The target is an EscE/YscE/SsaE family type III secretion system needle protein co-chaperone from Spartinivicinus.

Target sequence: MQTELLLTDLEVQLTGPHGEDLAHQLLAKLGEEQQQVKAKIAMGLDPQAFHYQQHYLEALQAAEKVIAKVRNASQPDLNEVINGF

Starting minibinder: MRRIERELERAQRRLARRIRRLRRELRRGRPISESELRSFGLDVVLSILLYMLFAKDNPEAPEERLRKPILIFKEAEDAVDEILRRARRRRRR

Co-folded model of the target and the binder:
Amino acid sequence: MQTELLLTDLEVQLTGPHGEDLAHQLLAKLGEEQQQVKAKIAMGLDPQAFHYQQHYLEALQAAEKVIAKVRNASQPDLNEVINGF
Amino acid sequence: MRRIERELERAQRRLARRIRRLRRELRRGRPISESELRSFGLDVVLSILLYMLFAKDNPEAPEERLRKPILIFKEAEDAVDEILRRARRRRRR
């Protein structure tokens, strides 16, 4: 219930006037989550838990790279490059 | 059963479809607009947030459920890299 409401709010807010600020905050959250996962791995995990956290970390890193590239490309100077002016 | 899991699967399928559409349009030589690229980025943001919620709610999930989205995010990065590469060629006349 609460999760369903959160997802609806997030999609609306990301498409609204503050979407870029929200995306920046979410990149910060991604960074924080990666640090928490690295800390769990450093504490020592059994093999199953280790593989789970490795996959999770890899996904967070891959998504962060995409989001960062999209944000950099959306800056005013890069718009001419994307649009082919 | 779990609503987050269904939402994650839906978001991942949508992202995969958008990647294929973007690649098809790039092959046709169509420039990708800033708004299209931004919208694509928002789909990635939604997908990773659902992924994080799924992982927190399902610590016992099989690792394959965590691994499959990795490929989709990497394919998304490859698509963005190609968009940027082609846009740079267009400016260098």

All structures and binding effects described here were predicted by computer, and none was measured.

## Round 1: L37Y+L84K

In the starting design, the first template, binder L37 on helix 2 rested against target V70, and L84 on helix 3 grazed target A73 and V81. L37Y+L84K appeared to impair predicted binding, and the template was kept.

Y37 reached target A73 as well as V70, but K84 lay near target K69, which binder E77 no longer leaned against. Like charges may have repelled, or the tyrosine may have been too bulky.

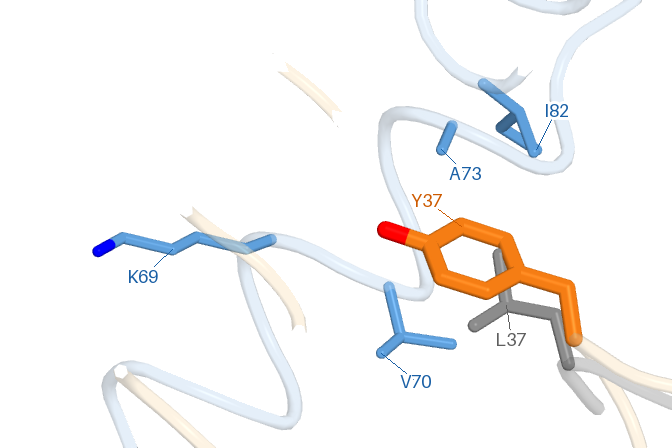
L37Y near target K69, V70 and A73, with the old side chain in gray, the new one in orange and target residues in blue. Each close-up shows one of several predicted models, with close polar atoms joined by dashes; only those that persist from model to model count as bonds in the text.

## Round 2: L66M

Binder L66, on helix 3, touched target Y52. When L66M was tried, binding rose in the model, and this design became the template.

M66 kept Y52 and added target Y56, while binder E63 gained target H51. Methionine is longer and more flexible than leucine, and its sulfur interacts well with aromatic rings, which probably let it settle against both tyrosines.

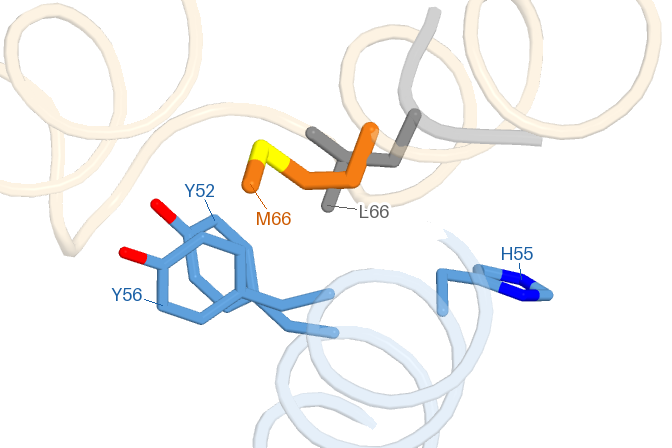
L66M with target Y52, H55 and Y56.

## Round 3: K68R+F73L

On binder helix 3, K68 had no lasting hold on the target, while F73 covered target A59, A62 and A63. When K68R+F73L was applied, predicted binding weakened sharply, so both mutations were dropped.

R68 stayed off the target, and L73 retained only A59. Binder V44, L46 and M52 on helix 2 also lost contacts. In this template, removing the ring may have left the small alanines poorly covered, though a contribution from K68R could not be excluded.

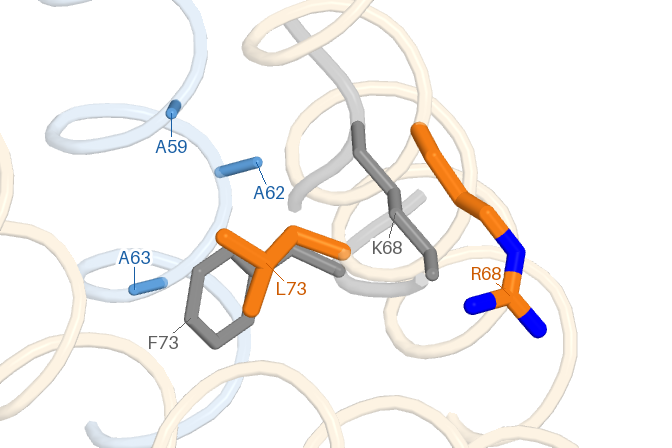
F73L and K68R, with target A59, A62 and A63.

## Round 4: K74Q

Binder K74, on helix 3, formed a salt bridge with target E58. With K74Q, the modelled binder appeared to hold the target about as tightly, and the template stood.

The neutral glutamine gave up the bridge and only brushed target A62. Exposed charge pairs compete with water, which may explain why this one mattered little.

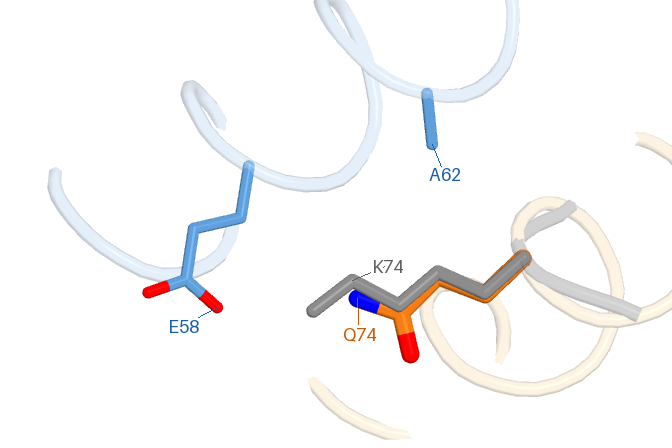
K74Q with target E58 and A62.

## Round 5: K74Q+E77D

Alongside the K74 bridge to target E58, binder E77 lay against target K65 and V66 and paired with K69. The binder was modified through K74Q+E77D, and its predicted affinity held steady. Neither mutation was kept.

The shorter D77 lost K65 but preserved V66 and the K69 bridge, while Q74 again gave up E58. Either acid seemed able to reach K69.

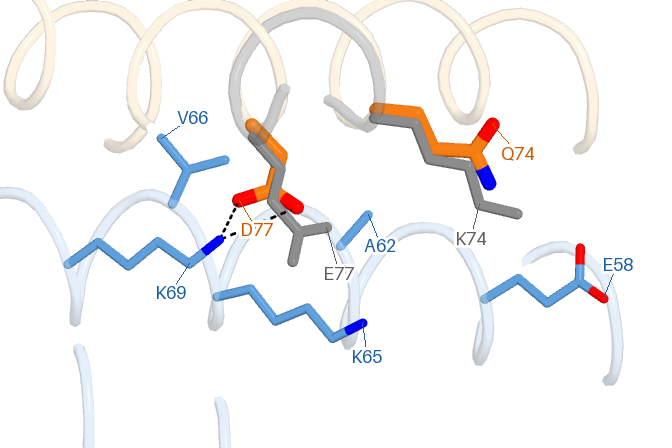
E77D and K74Q with target E58, A62, K65, V66 and K69.

## Round 6: R2Q+A61R

Binder R2, on helix 1, did not engage the target, and A61, in the loop before helix 3, skimmed target Y52. R2Q+A61R appeared to impair computed binding severely and was discarded.

Q2 remained uninvolved and R61 merely skimmed Y52, but binder E63 lost its contacts with target H51 and H55, including a hydrogen bond to H55. The arginine may have disturbed the loop or drawn E63 away, although it was never tested alone.

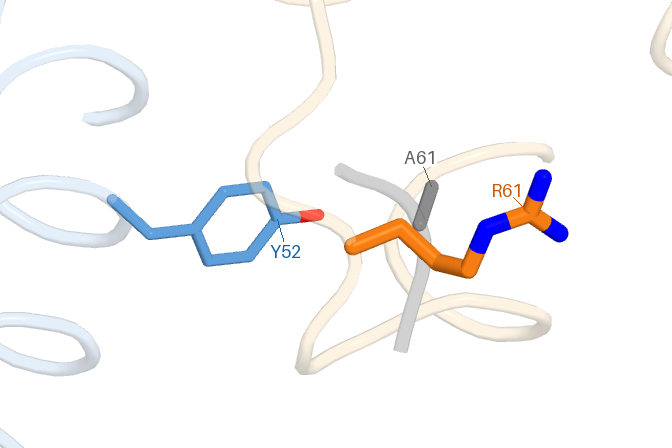
A61R beside target Y52.

## Round 7: I4V+R67V

Binder I4, on helix 1, had no persistent target partner, whereas R67, on helix 3, leaned on target H55. I4V+R67V was tried, and modelled binding dropped, leaving the template in place.

V4 stayed clear and V67 still touched H55, yet binder L46, M52 and E63 lost target E11, L30 and H51, respectively. The local contacts did not explain this. Valine suits helices poorly, so either mutation might have unsettled the fold.

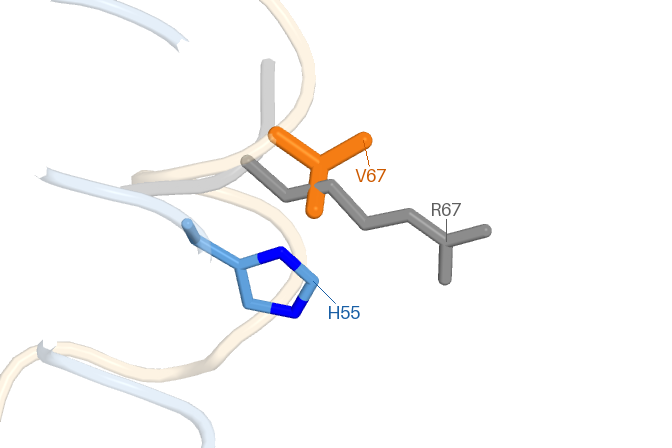
R67V beside target H55.

## Round 8: L46H

Binder L46, on helix 2, sat against target L10 and E11. When L46H was applied, predicted binding was essentially unchanged, and the leucine was retained.

H46 met both residues only lightly. That a more polar, looser-fitting side chain was tolerated suggested that this position contributed little.

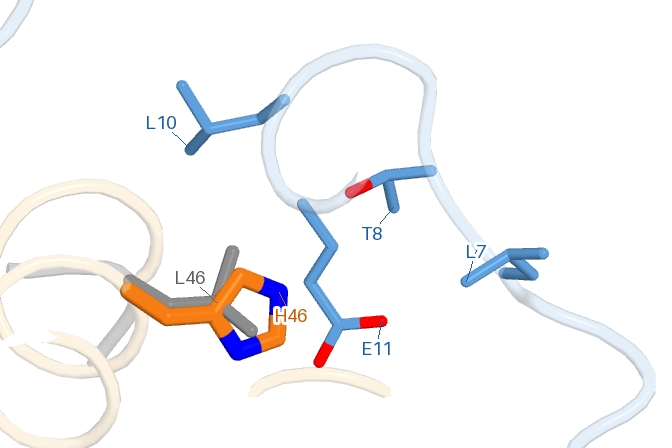
L46H with target L7, T8, L10 and E11.

## Round 9: I70A+F73L

On binder helix 3, I70 touched target H55, E58 and A59, next to F73 over target A59, A62 and A63. With I70A+F73L, the binder appeared to bind more tightly in the model, and this became the new template.

A70 kept only H55, and L73 grazed the alanines. The binder settled into a different position: its R14 gained target L7 and its L42 gained L10 and E11, while the R14 bridge to target E11 and some helix 2 contacts were lost.

F73L had also been part of the large decline in round 3, so its effect probably depended on its surroundings. Shrinking both neighbors may have allowed a reseating that shrinking one did not, but I70A was never tested alone.

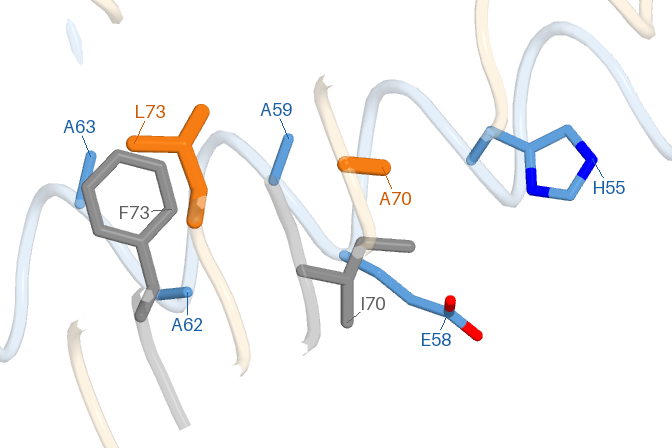
I70A and F73L with target H55, E58, A59, A62 and A63.

## Round 10: V80L

Binder V80, on helix 3, contacted target V66 and K69. After modification through V80L, predicted affinity stayed level, and the template was unchanged.

L80 additionally reached target V70, but binder E77 lost its bridge to K69. The gain and loss may have offset each other.

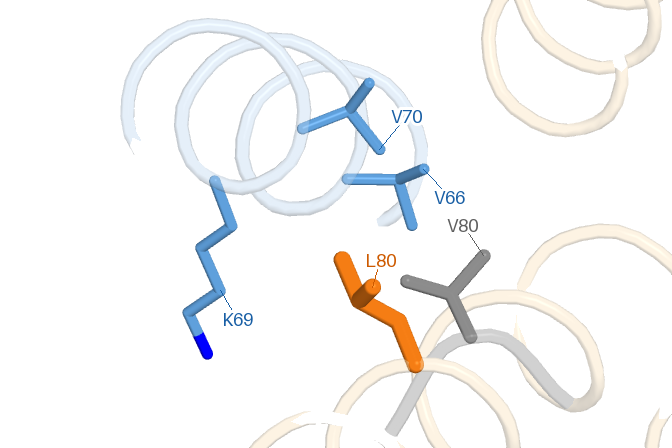
V80L with target V66, K69 and V70.

## Round 11: G41A+E77D

Binder G41, on helix 2, lay just within reach of target V70. Binder E77 now touched target A62, K65 and V66 and bridged to K65 and K69. G41A+E77D appeared to have no real effect on predicted binding and was not adopted.

A41 met V70 more firmly, while D77 kept the K69 bridge but lost the one to K65. Both changes may have been minor, or they may have cancelled.

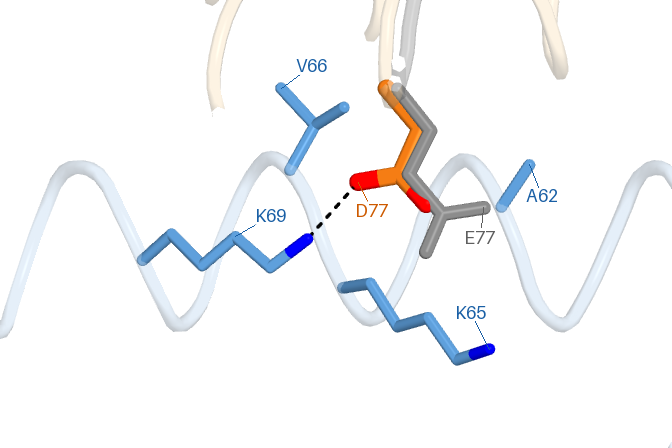
E77D with target A62, K65, V66 and K69.

## Round 12: I48A+P69F

Binder I48, on helix 2, nestled among target L30, L60 and A63, whereas P69, on helix 3, was not engaged. I48A+P69F was tried, and computed binding fell, so the template stayed.

A48 lost L60 and scarcely reached L30 and A63, and F69 found no target partner. A gap in the hydrophobic interface was the likeliest cause, though replacing the proline could also have altered helix 3.

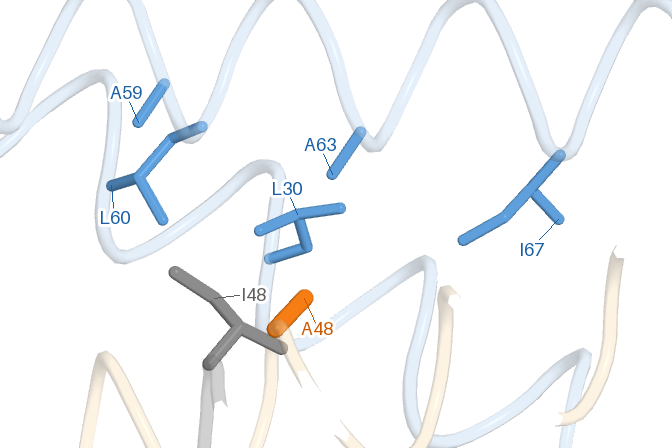
I48A with target L30, A59, L60, A63 and I67.

## Round 13: S35R+E75N

Neither binder S35, on helix 2, nor E75, on helix 3, made regular contact with the target. When S35R+E75N was applied, modelled binding remained much the same, and the pair was set aside.

The new side chains also stayed off the interface, probably explaining why the added net positive charge mattered little.

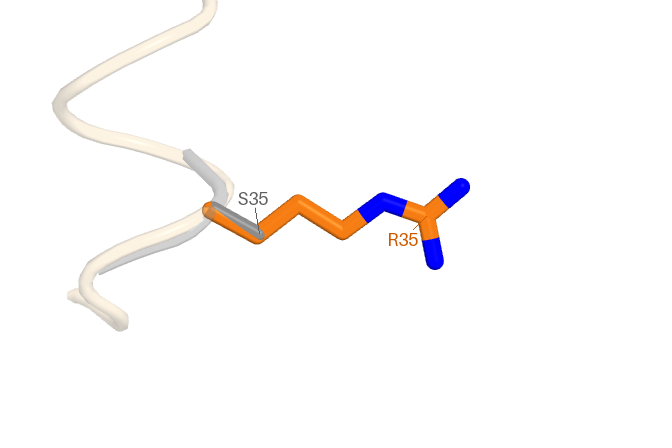
S35R, with no target residue near enough to be drawn.

## Round 14: R91A

Binder R91, near the end of helix 3, brushed target E80 and G84. With R91A, predicted binding appeared just as tight, and the template was kept.

A91 lost even those faint contacts, suggesting that the arginine had offered little.

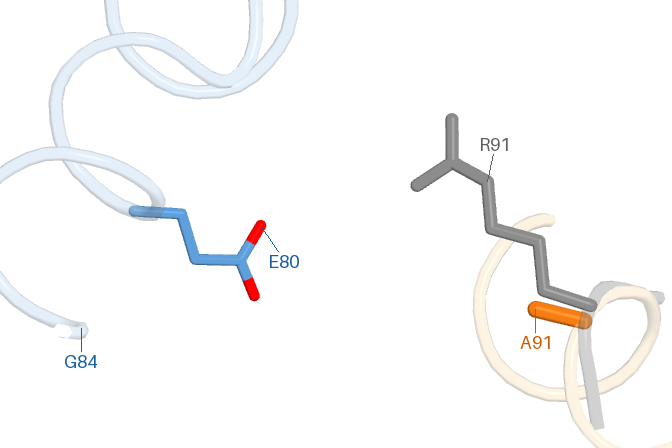
R91A with target E80 and G84.

## Round 15: R38T+E77D

Binder R38, on helix 2, lightly touched target V70 and S74, and E77 bridged to target K65 and K69. Modifying the binder through R38T+E77D left its expected affinity about level, and neither mutation was carried forward.

T38 made the same light contacts. D77 lost target A62 and the K65 bridge but again held K69, consistent with a tolerance for either acid.

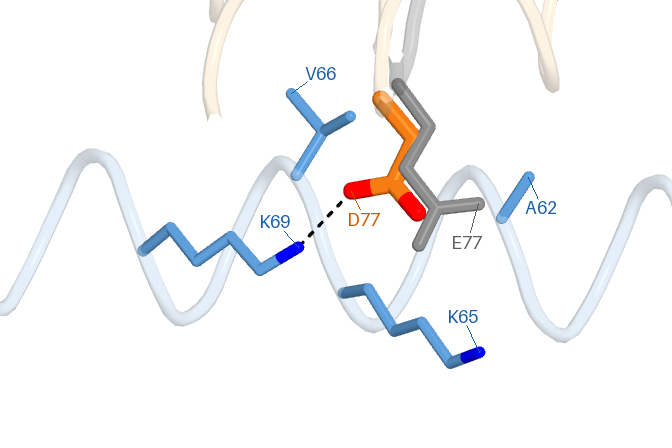
E77D with target A62, K65, V66 and K69.

## Round 16: L46H+A87M

In this template, binder L46 lay against target L6, L7 and L10, while A87, late in helix 3, had no stable partner. L46H+A87M appeared to leave predicted binding unaffected and was not kept.

H46 only grazed L7, and M87 stayed unengaged. As in round 8, the leucine's contacts seemed dispensable.

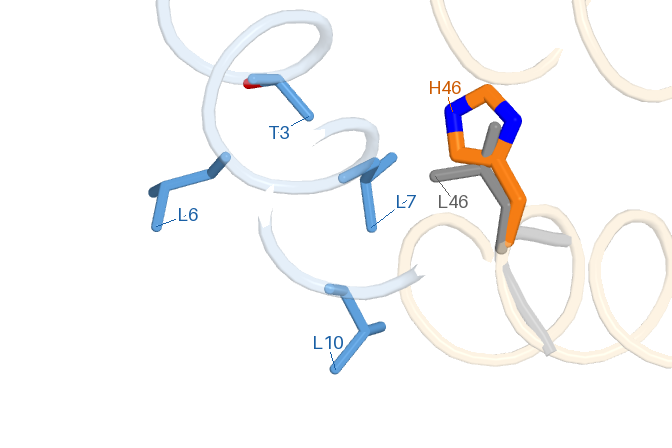
L46H with target T3, L6, L7 and L10.

## The final design

The best design was the round 9 template, which carried L66M+I70A+F73L. It was predicted to bind far better than the starting design, and its interface was modelled with confidence.

Final sequence: MRRIERELERAQRRLARRIRRLRRELRRGRPISESELRSFGLDVVLSILLYMLFAKDNPEAPEERMRKPALILKEAEDAVDEILRRARRRRRR

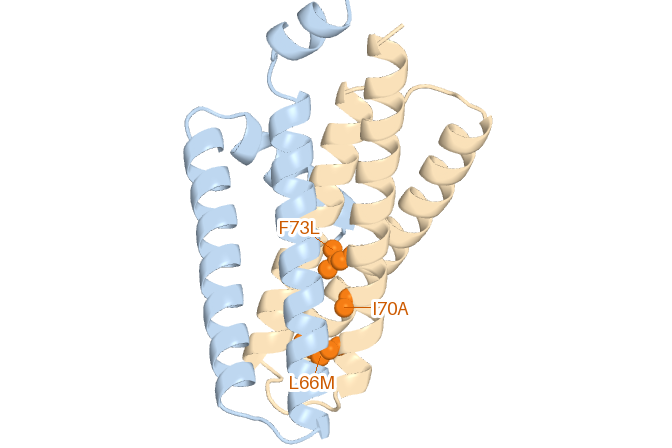
The final complex, with the target in pale blue, the binder in pale orange and side chains that differ from the start as orange spheres.

## What the target wants from a binder

The predictions favored a hydrophobic face on binder helix 2. There, V44, V45, I48, L49, Y51 and M52 covered a target surface that included L26, L30, Y56, L60, A63, V66 and I67. Of these binder positions only 48 was mutated, and it appeared to need a sizeable nonpolar side chain. Nearby position 46 tolerated histidine.

At the target's aromatic patch of Y52, H55 and Y56, the predictions favored a flexible methionine at binder 66, the only gain traced to a single mutation. Binder E63 hydrogen-bonded to target H55, and the N58 backbone bonded to target Y52. Around target A59, A62 and A63, they favored the smaller binder residues A70 and L73 as a pair.

Charged contacts looked more forgiving. Either acid at binder 77 paired with target K69, as did binder D81, while binder K74 and R91 could be replaced without a predicted cost.

The predictions argued against trimming binder I48, or shrinking F73 while I70 remained. They also cast doubt on arginine at binder 61, valine at 67, tyrosine at 37 and lysine at 84. Each of these warnings came from a paired mutation, so the blame remained uncertain.